Editing a minibinder against a bacterial serine/threonine protein kinase

Target, the kinase or possibly one domain of it: MNPHVDKCPGCGILLPQSIAEPPSRYLASGACWQLINELEYYTLSLADPYFIHQLVVDTYGAQHTGPQTRPITTAFALIGLQLAIEKGYTGRQVQQAHMALALQQKNWPRLTMPDQTGTLTVSHGLLAGAGEPRHGRIHEWAESVWQRWAPWHNWTRDCVNRYQL

Starting minibinder: MSKIEKVAKELEKEFRKFLKRVVENADLYLEGDDEVKKVLRDFVKKVNSGEVFDDEEKAKKFVKKVKKEAVALMHEIRERWLEKQ

All structures and outcomes here were computed rather than measured, so every statement about binding is a prediction drawn from a modeled interface.

Round 1. The edits were p.Arg21Thr/p.Lys67Arg. In the binder's first helix, Arg21 had hydrogen-bonded to the backbone of target Ser45 and lain against Ser45 and Leu46, while Lys67, in the third helix, had rested on target Tyr41 and hydrogen-bonded to it. The short version for this pair: likely better binding, and it became the parent sequence. Thr21 hydrogen-bonded to the backbone of target Leu44 and sat against Leu44 and Phe51, and Arg67 stayed on Tyr41 without the hydrogen bond. Elsewhere, binder Glu24 and Glu79 formed salt bridges with target Arg92 and Arg70, respectively, and binder Gln85 gained a hydrogen bond to target Lys106. Threonine's hydroxyl and methyl groups plausibly suited a backbone site bordered by hydrophobic side chains, though neither edit could be credited alone.

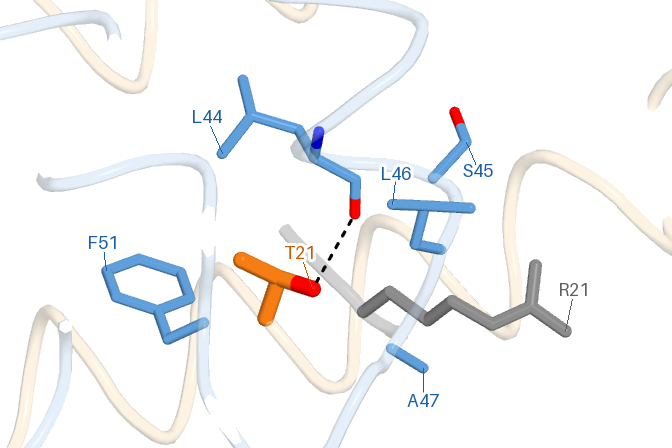
The p.Arg21Thr edit, with the old side chain in gray, the new one in orange, and target Leu44, Ser45, Leu46, Ala47 and Phe51 in blue. In every panel, a dashed line is a polar contact in that particular model; only those that persist from model to model count as bonds in the text.

Round 2. Next came p.Thr21Phe/p.Leu28Lys, both in the first helix. Thr21 had held its hydrogen bond and contacts at target Leu44 and Phe51, and Leu28 had leaned on target Gln95. In simulations of the complex, this variant bound far less favorably than the parent sequence, and it was dropped. The model could not place it on the target with confidence, so there were no new contacts to trust. Phenylalanine has no hydroxyl for the backbone hydrogen bond, and lysine may have brought an unwelcome positive charge near target Arg92, but both explanations were guesses.

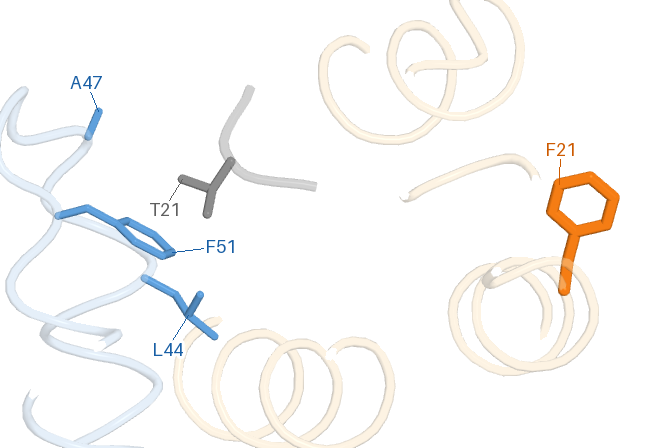
The p.Thr21Phe edit, laid onto the earlier design's pose, with target Leu44, Ala47 and Phe51.

Round 3. A single edit, p.Thr21Lys, replaced the threonine at target Leu44 and Phe51 with a long, positively charged side chain. With this engineered into the binder, the target was predicted to find it a looser partner, so Thr21 stayed. Lys21 hydrogen-bonded to the backbone of target Ser45 and lay along Ser45, Leu46 and Ala47, much as the original arginine had. Among other shifts, the salt bridge between binder Glu24 and target Arg92 disappeared. The likely lesson was that a long side chain reached past the Leu44 and Phe51 patch, and that its new contacts were a poor trade.

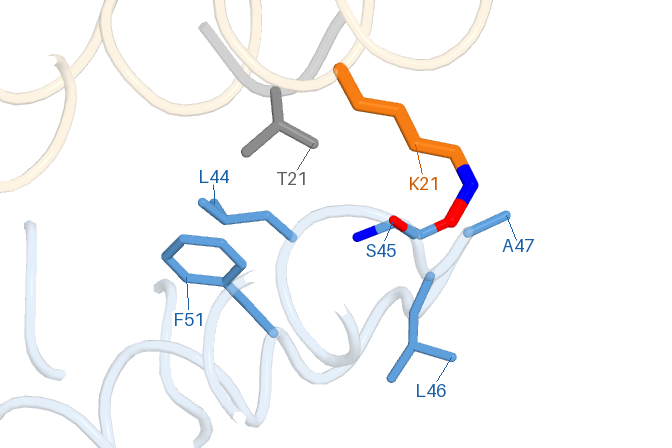
The p.Thr21Lys edit beside target Leu44, Ser45, Leu46, Ala47 and Phe51.

Round 4. The edit p.Glu83Leu fell near the end of the binder's third helix, where Glu83 had only grazed target Arg70. The short version: likely no change in binding, and the parent sequence was kept. Leu83 rested against Arg70, as a hydrophobic residue can against an arginine's carbon stalk. That contact may simply have offset the loss of a negative charge near a positive one.

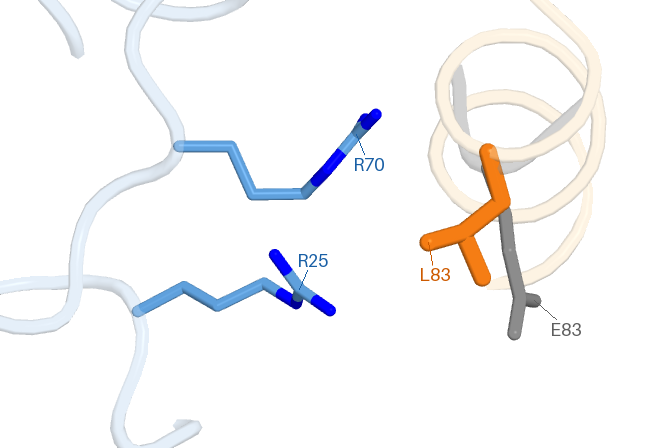
The p.Glu83Leu edit with target Arg25 and Arg70.

Round 5. One position earlier, p.Leu82Met replaced a leucine that had sat against target Ile72. In simulations, the variant bound about as favorably as the parent sequence, and it was not carried forward. Met82 kept Ile72 and also reached target Thr73 and Phe76. Either hydrophobic side chain seemed adequate here, perhaps because methionine's extra reach came with the cost of ordering a more flexible chain.

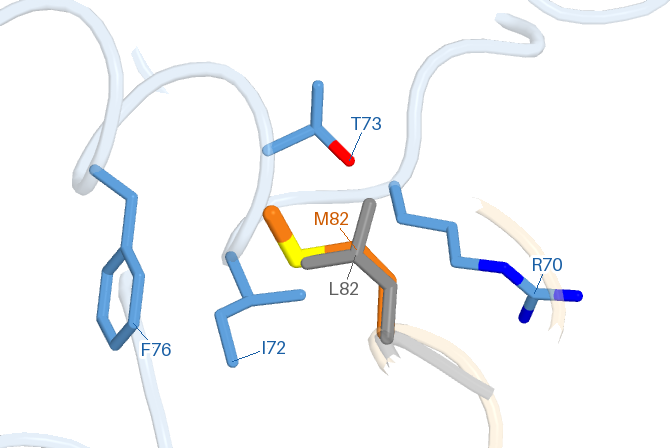
The p.Leu82Met edit with target Arg70, Ile72, Thr73 and Phe76.

Round 6. This round combined p.Thr21Tyr/p.Arg67Ser. Thr21 had been hydrogen-bonded to the target's Leu44 backbone and in contact with Leu44 and Phe51, and Arg67 had lain on target Tyr41. Given these edits, the target was expected to find the binder a looser partner, and both were discarded. Tyr21 touched target Leu44, Ala47 and Phe51 but hydrogen-bonded to the backbone of Asp48 instead, while Ser67 still touched Tyr41. Binder Met74 lost target Leu44, and the links from binder Glu24 to target Arg92 and binder Gln85 to target Lys106 also went. The bulky ring may have disturbed the fit, or serine may have covered too little of Tyr41; the pair left that open.

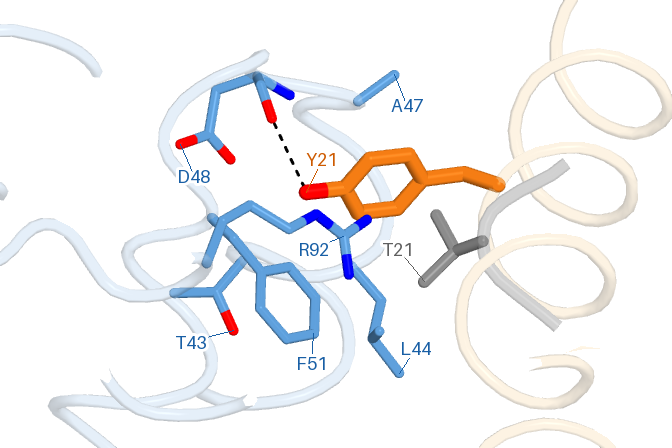
The p.Thr21Tyr edit with nearby target residues, including Leu44, Ala47, Asp48 and Phe51.

Round 7. In the first helix, p.Asn25Met removed an asparagine that had hydrogen-bonded to target Gln95. The short version for p.Asn25Met: binding likely about the same, so Asn25 remained. Met25 gave up the hydrogen bond and settled against target Phe51. The position apparently lay between polar and hydrophobic surfaces, where one kind of contact could stand in for the other.

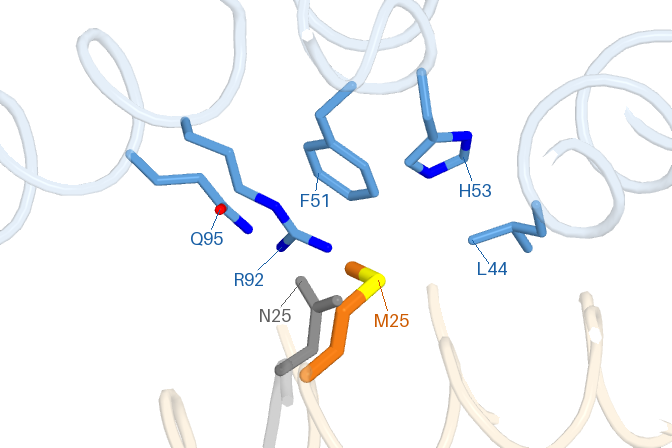
The p.Asn25Met edit among target Leu44, Phe51, His53, Arg92 and Gln95.

Round 8. The edits p.Glu12Leu/p.Ala72Gly changed binder positions in the first and third helices, neither of which had any consistent contact with the target. The simulated complex was about as favorable as that of the parent sequence, which was retained. The new residues made no lasting contact either. The salt bridge from binder Glu79 to target Arg70 and the hydrogen bond from binder Gln85 to target Lys106 were lost, suggesting that these outlying interactions contributed little.

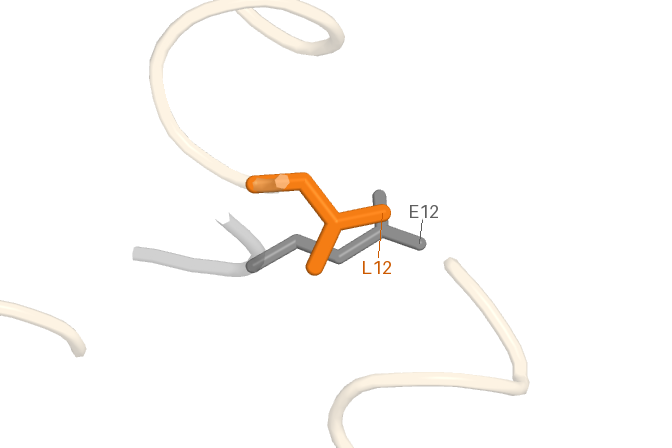
The p.Glu12Leu edit, with no target residue close enough to be drawn.

Round 9. Both edits in p.Arg67Ile/p.His75Val lay in the third helix. Arg67 had rested on target Tyr41, and His75 had touched target Trp33 while hydrogen-bonding to Glu40. With the pair built in, the target was predicted to find a looser partner, and the parent sequence stood. Ile67 and Val75 still touched Tyr41 and Trp33, respectively, but the Glu40 hydrogen bond was gone, although binder Arg78 gained one to target His98. Leaving the acidic Glu40 without its partner was a plausible cause. Both new residues are also beta-branched, which helices tend to disfavor, and neither edit was tested alone.

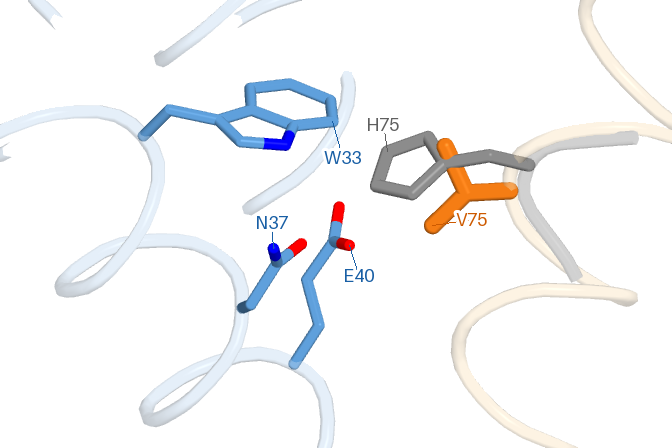
The p.His75Val edit with target Trp33, Asn37 and Glu40.

Round 10. The edit p.Leu11Phe enlarged a first-helix residue that had made no regular contact with the target. The short version here: likely better binding, and the variant became the parent sequence. Phe11 only brushed target Tyr41, and binder Leu82 lost its contact with target Ile72, so the contacts did not explain the gain. The ring may have helped the binder's helices sit together near Tyr41, but that was speculation.

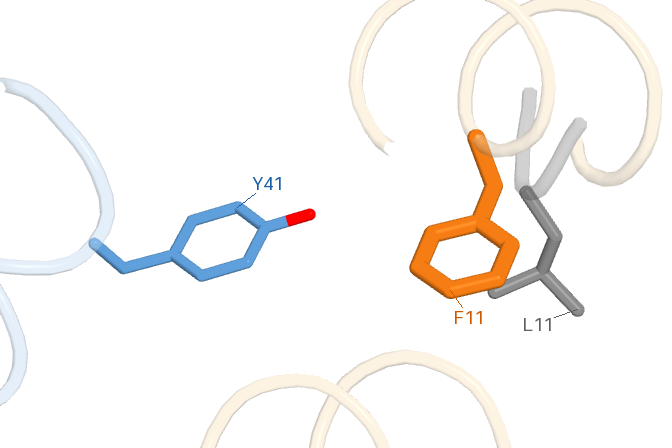
The p.Leu11Phe edit with target Tyr41.

Round 11. Further along that helix, p.Ala26Phe replaced an alanine that had no sustained contact with the target. In simulations, this variant bound far more favorably than the parent sequence and took its place. Phe26 lay against target Leu44 and Phe51, and binder Asn25 now touched Phe51 too. Binder Asp27 took over the salt bridge to target Arg92 from Glu24, and binder Phe18 lost its contact with target Tyr41. The large gain probably came from the ring burying hydrophobic surface that alanine had been too short to reach.

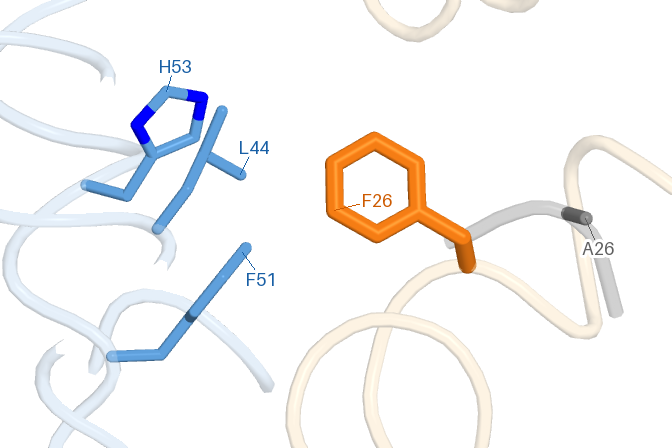
The p.Ala26Phe edit, with the old binder laid onto the new pose, beside target Leu44, Phe51 and His53.

Round 12. The edit p.Glu57Ala removed a third-helix glutamate that had not stayed in touch with any target residue. With it engineered in, the target was expected to find an essentially unchanged partner, and the edit was not kept. Ala57 was likewise clear of the target, which probably explained why losing the charge mattered so little.

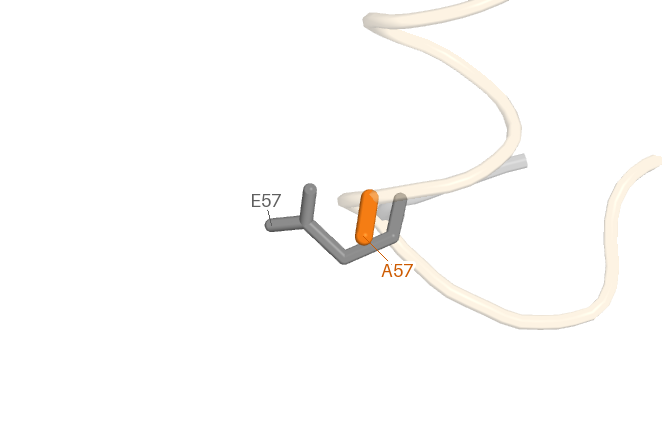
The p.Glu57Ala edit, with no target residue near enough to be shown.

Round 13. The edit p.Phe26Tyr added a hydroxyl to the binder ring that had been lying on target Leu44 and Phe51. The short version for p.Phe26Tyr: likely no real change in binding, so Phe26 was kept. The binder's Tyr26 preserved those contacts and hydrogen-bonded to target His53. The ring seemed to be what counted, with the hydrogen bond perhaps only repaying the cost of taking the hydroxyl out of water.

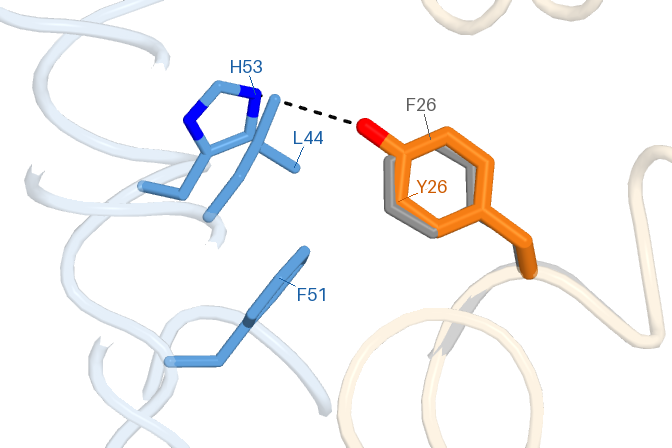
The p.Phe26Tyr edit with target Leu44, Phe51 and His53.

Round 14. In the first helix, p.Lys17His replaced a lysine that had lain across target Ser45 and Ala47. The modeled variant bound about as favorably as the parent sequence and was set aside. His17 held the same contacts and added a hydrogen bond to the Ser45 backbone, while binder Gln85 regained its bond to target Lys106. If these bonds were exposed to competing water, they would have been worth little.

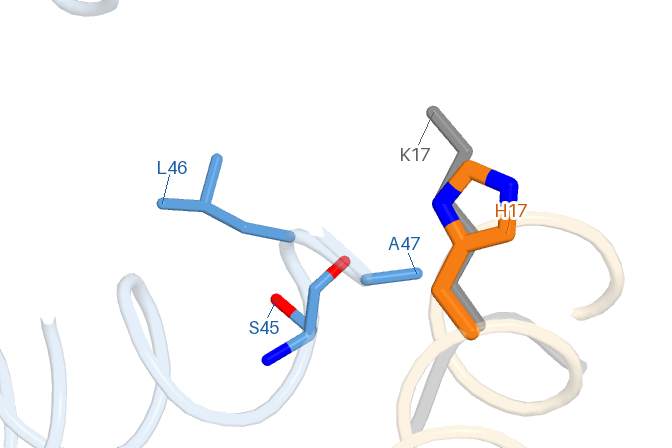
The p.Lys17His edit with target Ser45, Leu46 and Ala47.

Round 15. The edits were p.Phe18Glu/p.Arg67Met. Binder Phe18 had covered target Leu44 and Ser45, and Arg67 had rested on target Tyr41. Once these were built in, the target was predicted to find the binder a far looser partner, and the variant was rejected. Glu18 lost Leu44 and scarcely reached Ser45, whereas Met67 stayed on Tyr41. Nearby, binder Glu14 let go of Tyr41 and binder Lys17 of Ser45. Putting a charge where a ring had covered hydrophobic surface was the likelier cause, though the edit at 67 could have contributed.

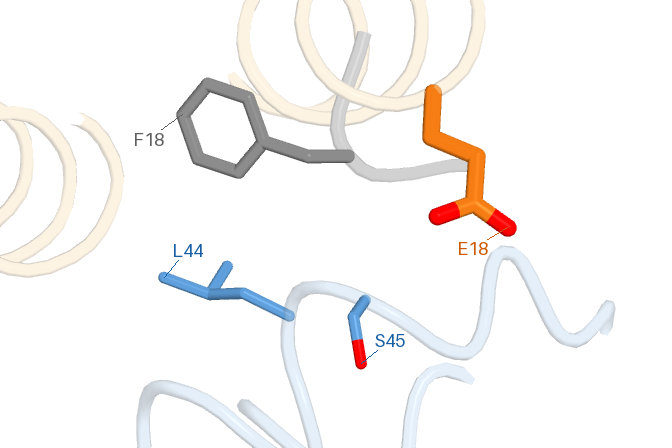
The p.Phe18Glu edit with target Leu44 and Ser45.

Round 16. The pair p.Phe11Leu/p.Phe18Met removed first-helix rings that had, respectively, brushed target Tyr41 and covered target Leu44 and Ser45. The short version for the pair: likely much worse binding, and the parent sequence was left as it was. Leu11 had no persistent target contact, and Met18 kept Leu44 but lost Ser45. Undoing round 10 probably accounted for part of the drop. The rest may have reflected methionine being a poor substitute for a broad, rigid ring, although position 18 was never changed alone.

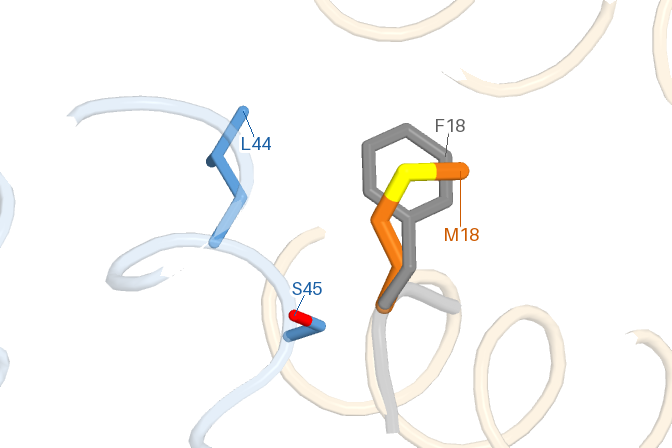
The p.Phe18Met edit with target Leu44 and Ser45.

The best design overall came from round 11 and carried p.Leu11Phe/p.Arg21Thr/p.Ala26Phe/p.Lys67Arg. It had a confidently modeled interface and was predicted to bind far better than the starting minibinder.

Final minibinder: MSKIEKVAKEFEKEFRKFLKTVVENFDLYLEGDDEVKKVLRDFVKKVNSGEVFDDEEKAKKFVKKVRKEAVALMHEIRERWLEKQ

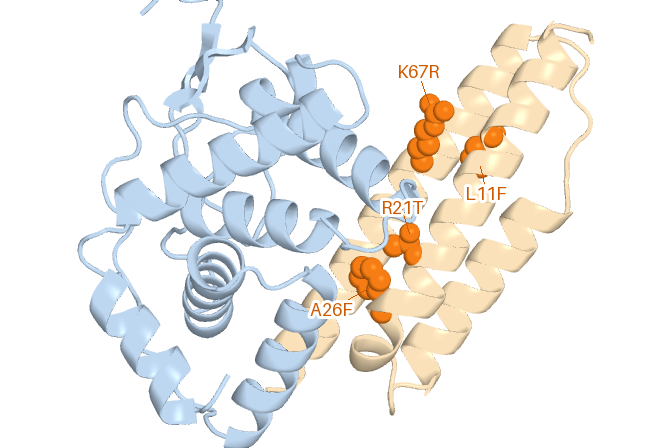
The whole final complex, with the target in pale blue, the binder in pale orange, and the side chains that differ from the start as orange spheres.

Above all, the predictions favored covering target Leu44 and Phe51 from the binder's first helix. That meant phenylalanine or tyrosine at 26, a compact threonine at 21 hydrogen-bonding to the Leu44 backbone, and probably phenylalanine at 18. Phenylalanine was also favored at 11, for reasons the contacts left unclear.

On the third helix, the favored design kept Arg67 on target Tyr41 and His75 hydrogen-bonded to target Asn37 and Glu40, though neither was tested alone. Binder Met74 on target Leu44, and binder Trp81 on target Phe76, Met99 and Ala102, added hydrophobic contacts but were never varied. Binder positions 17, 25, 82 and 83 tolerated the alternatives tried, and their new contacts brought no clear predicted benefit.

The predictions argued against lysine at 21 and, on the evidence of paired edits only, against an aromatic ring at 21, glutamate or methionine at 18, lysine at 28, and giving up the hydrogen bond from His75 to target Glu40.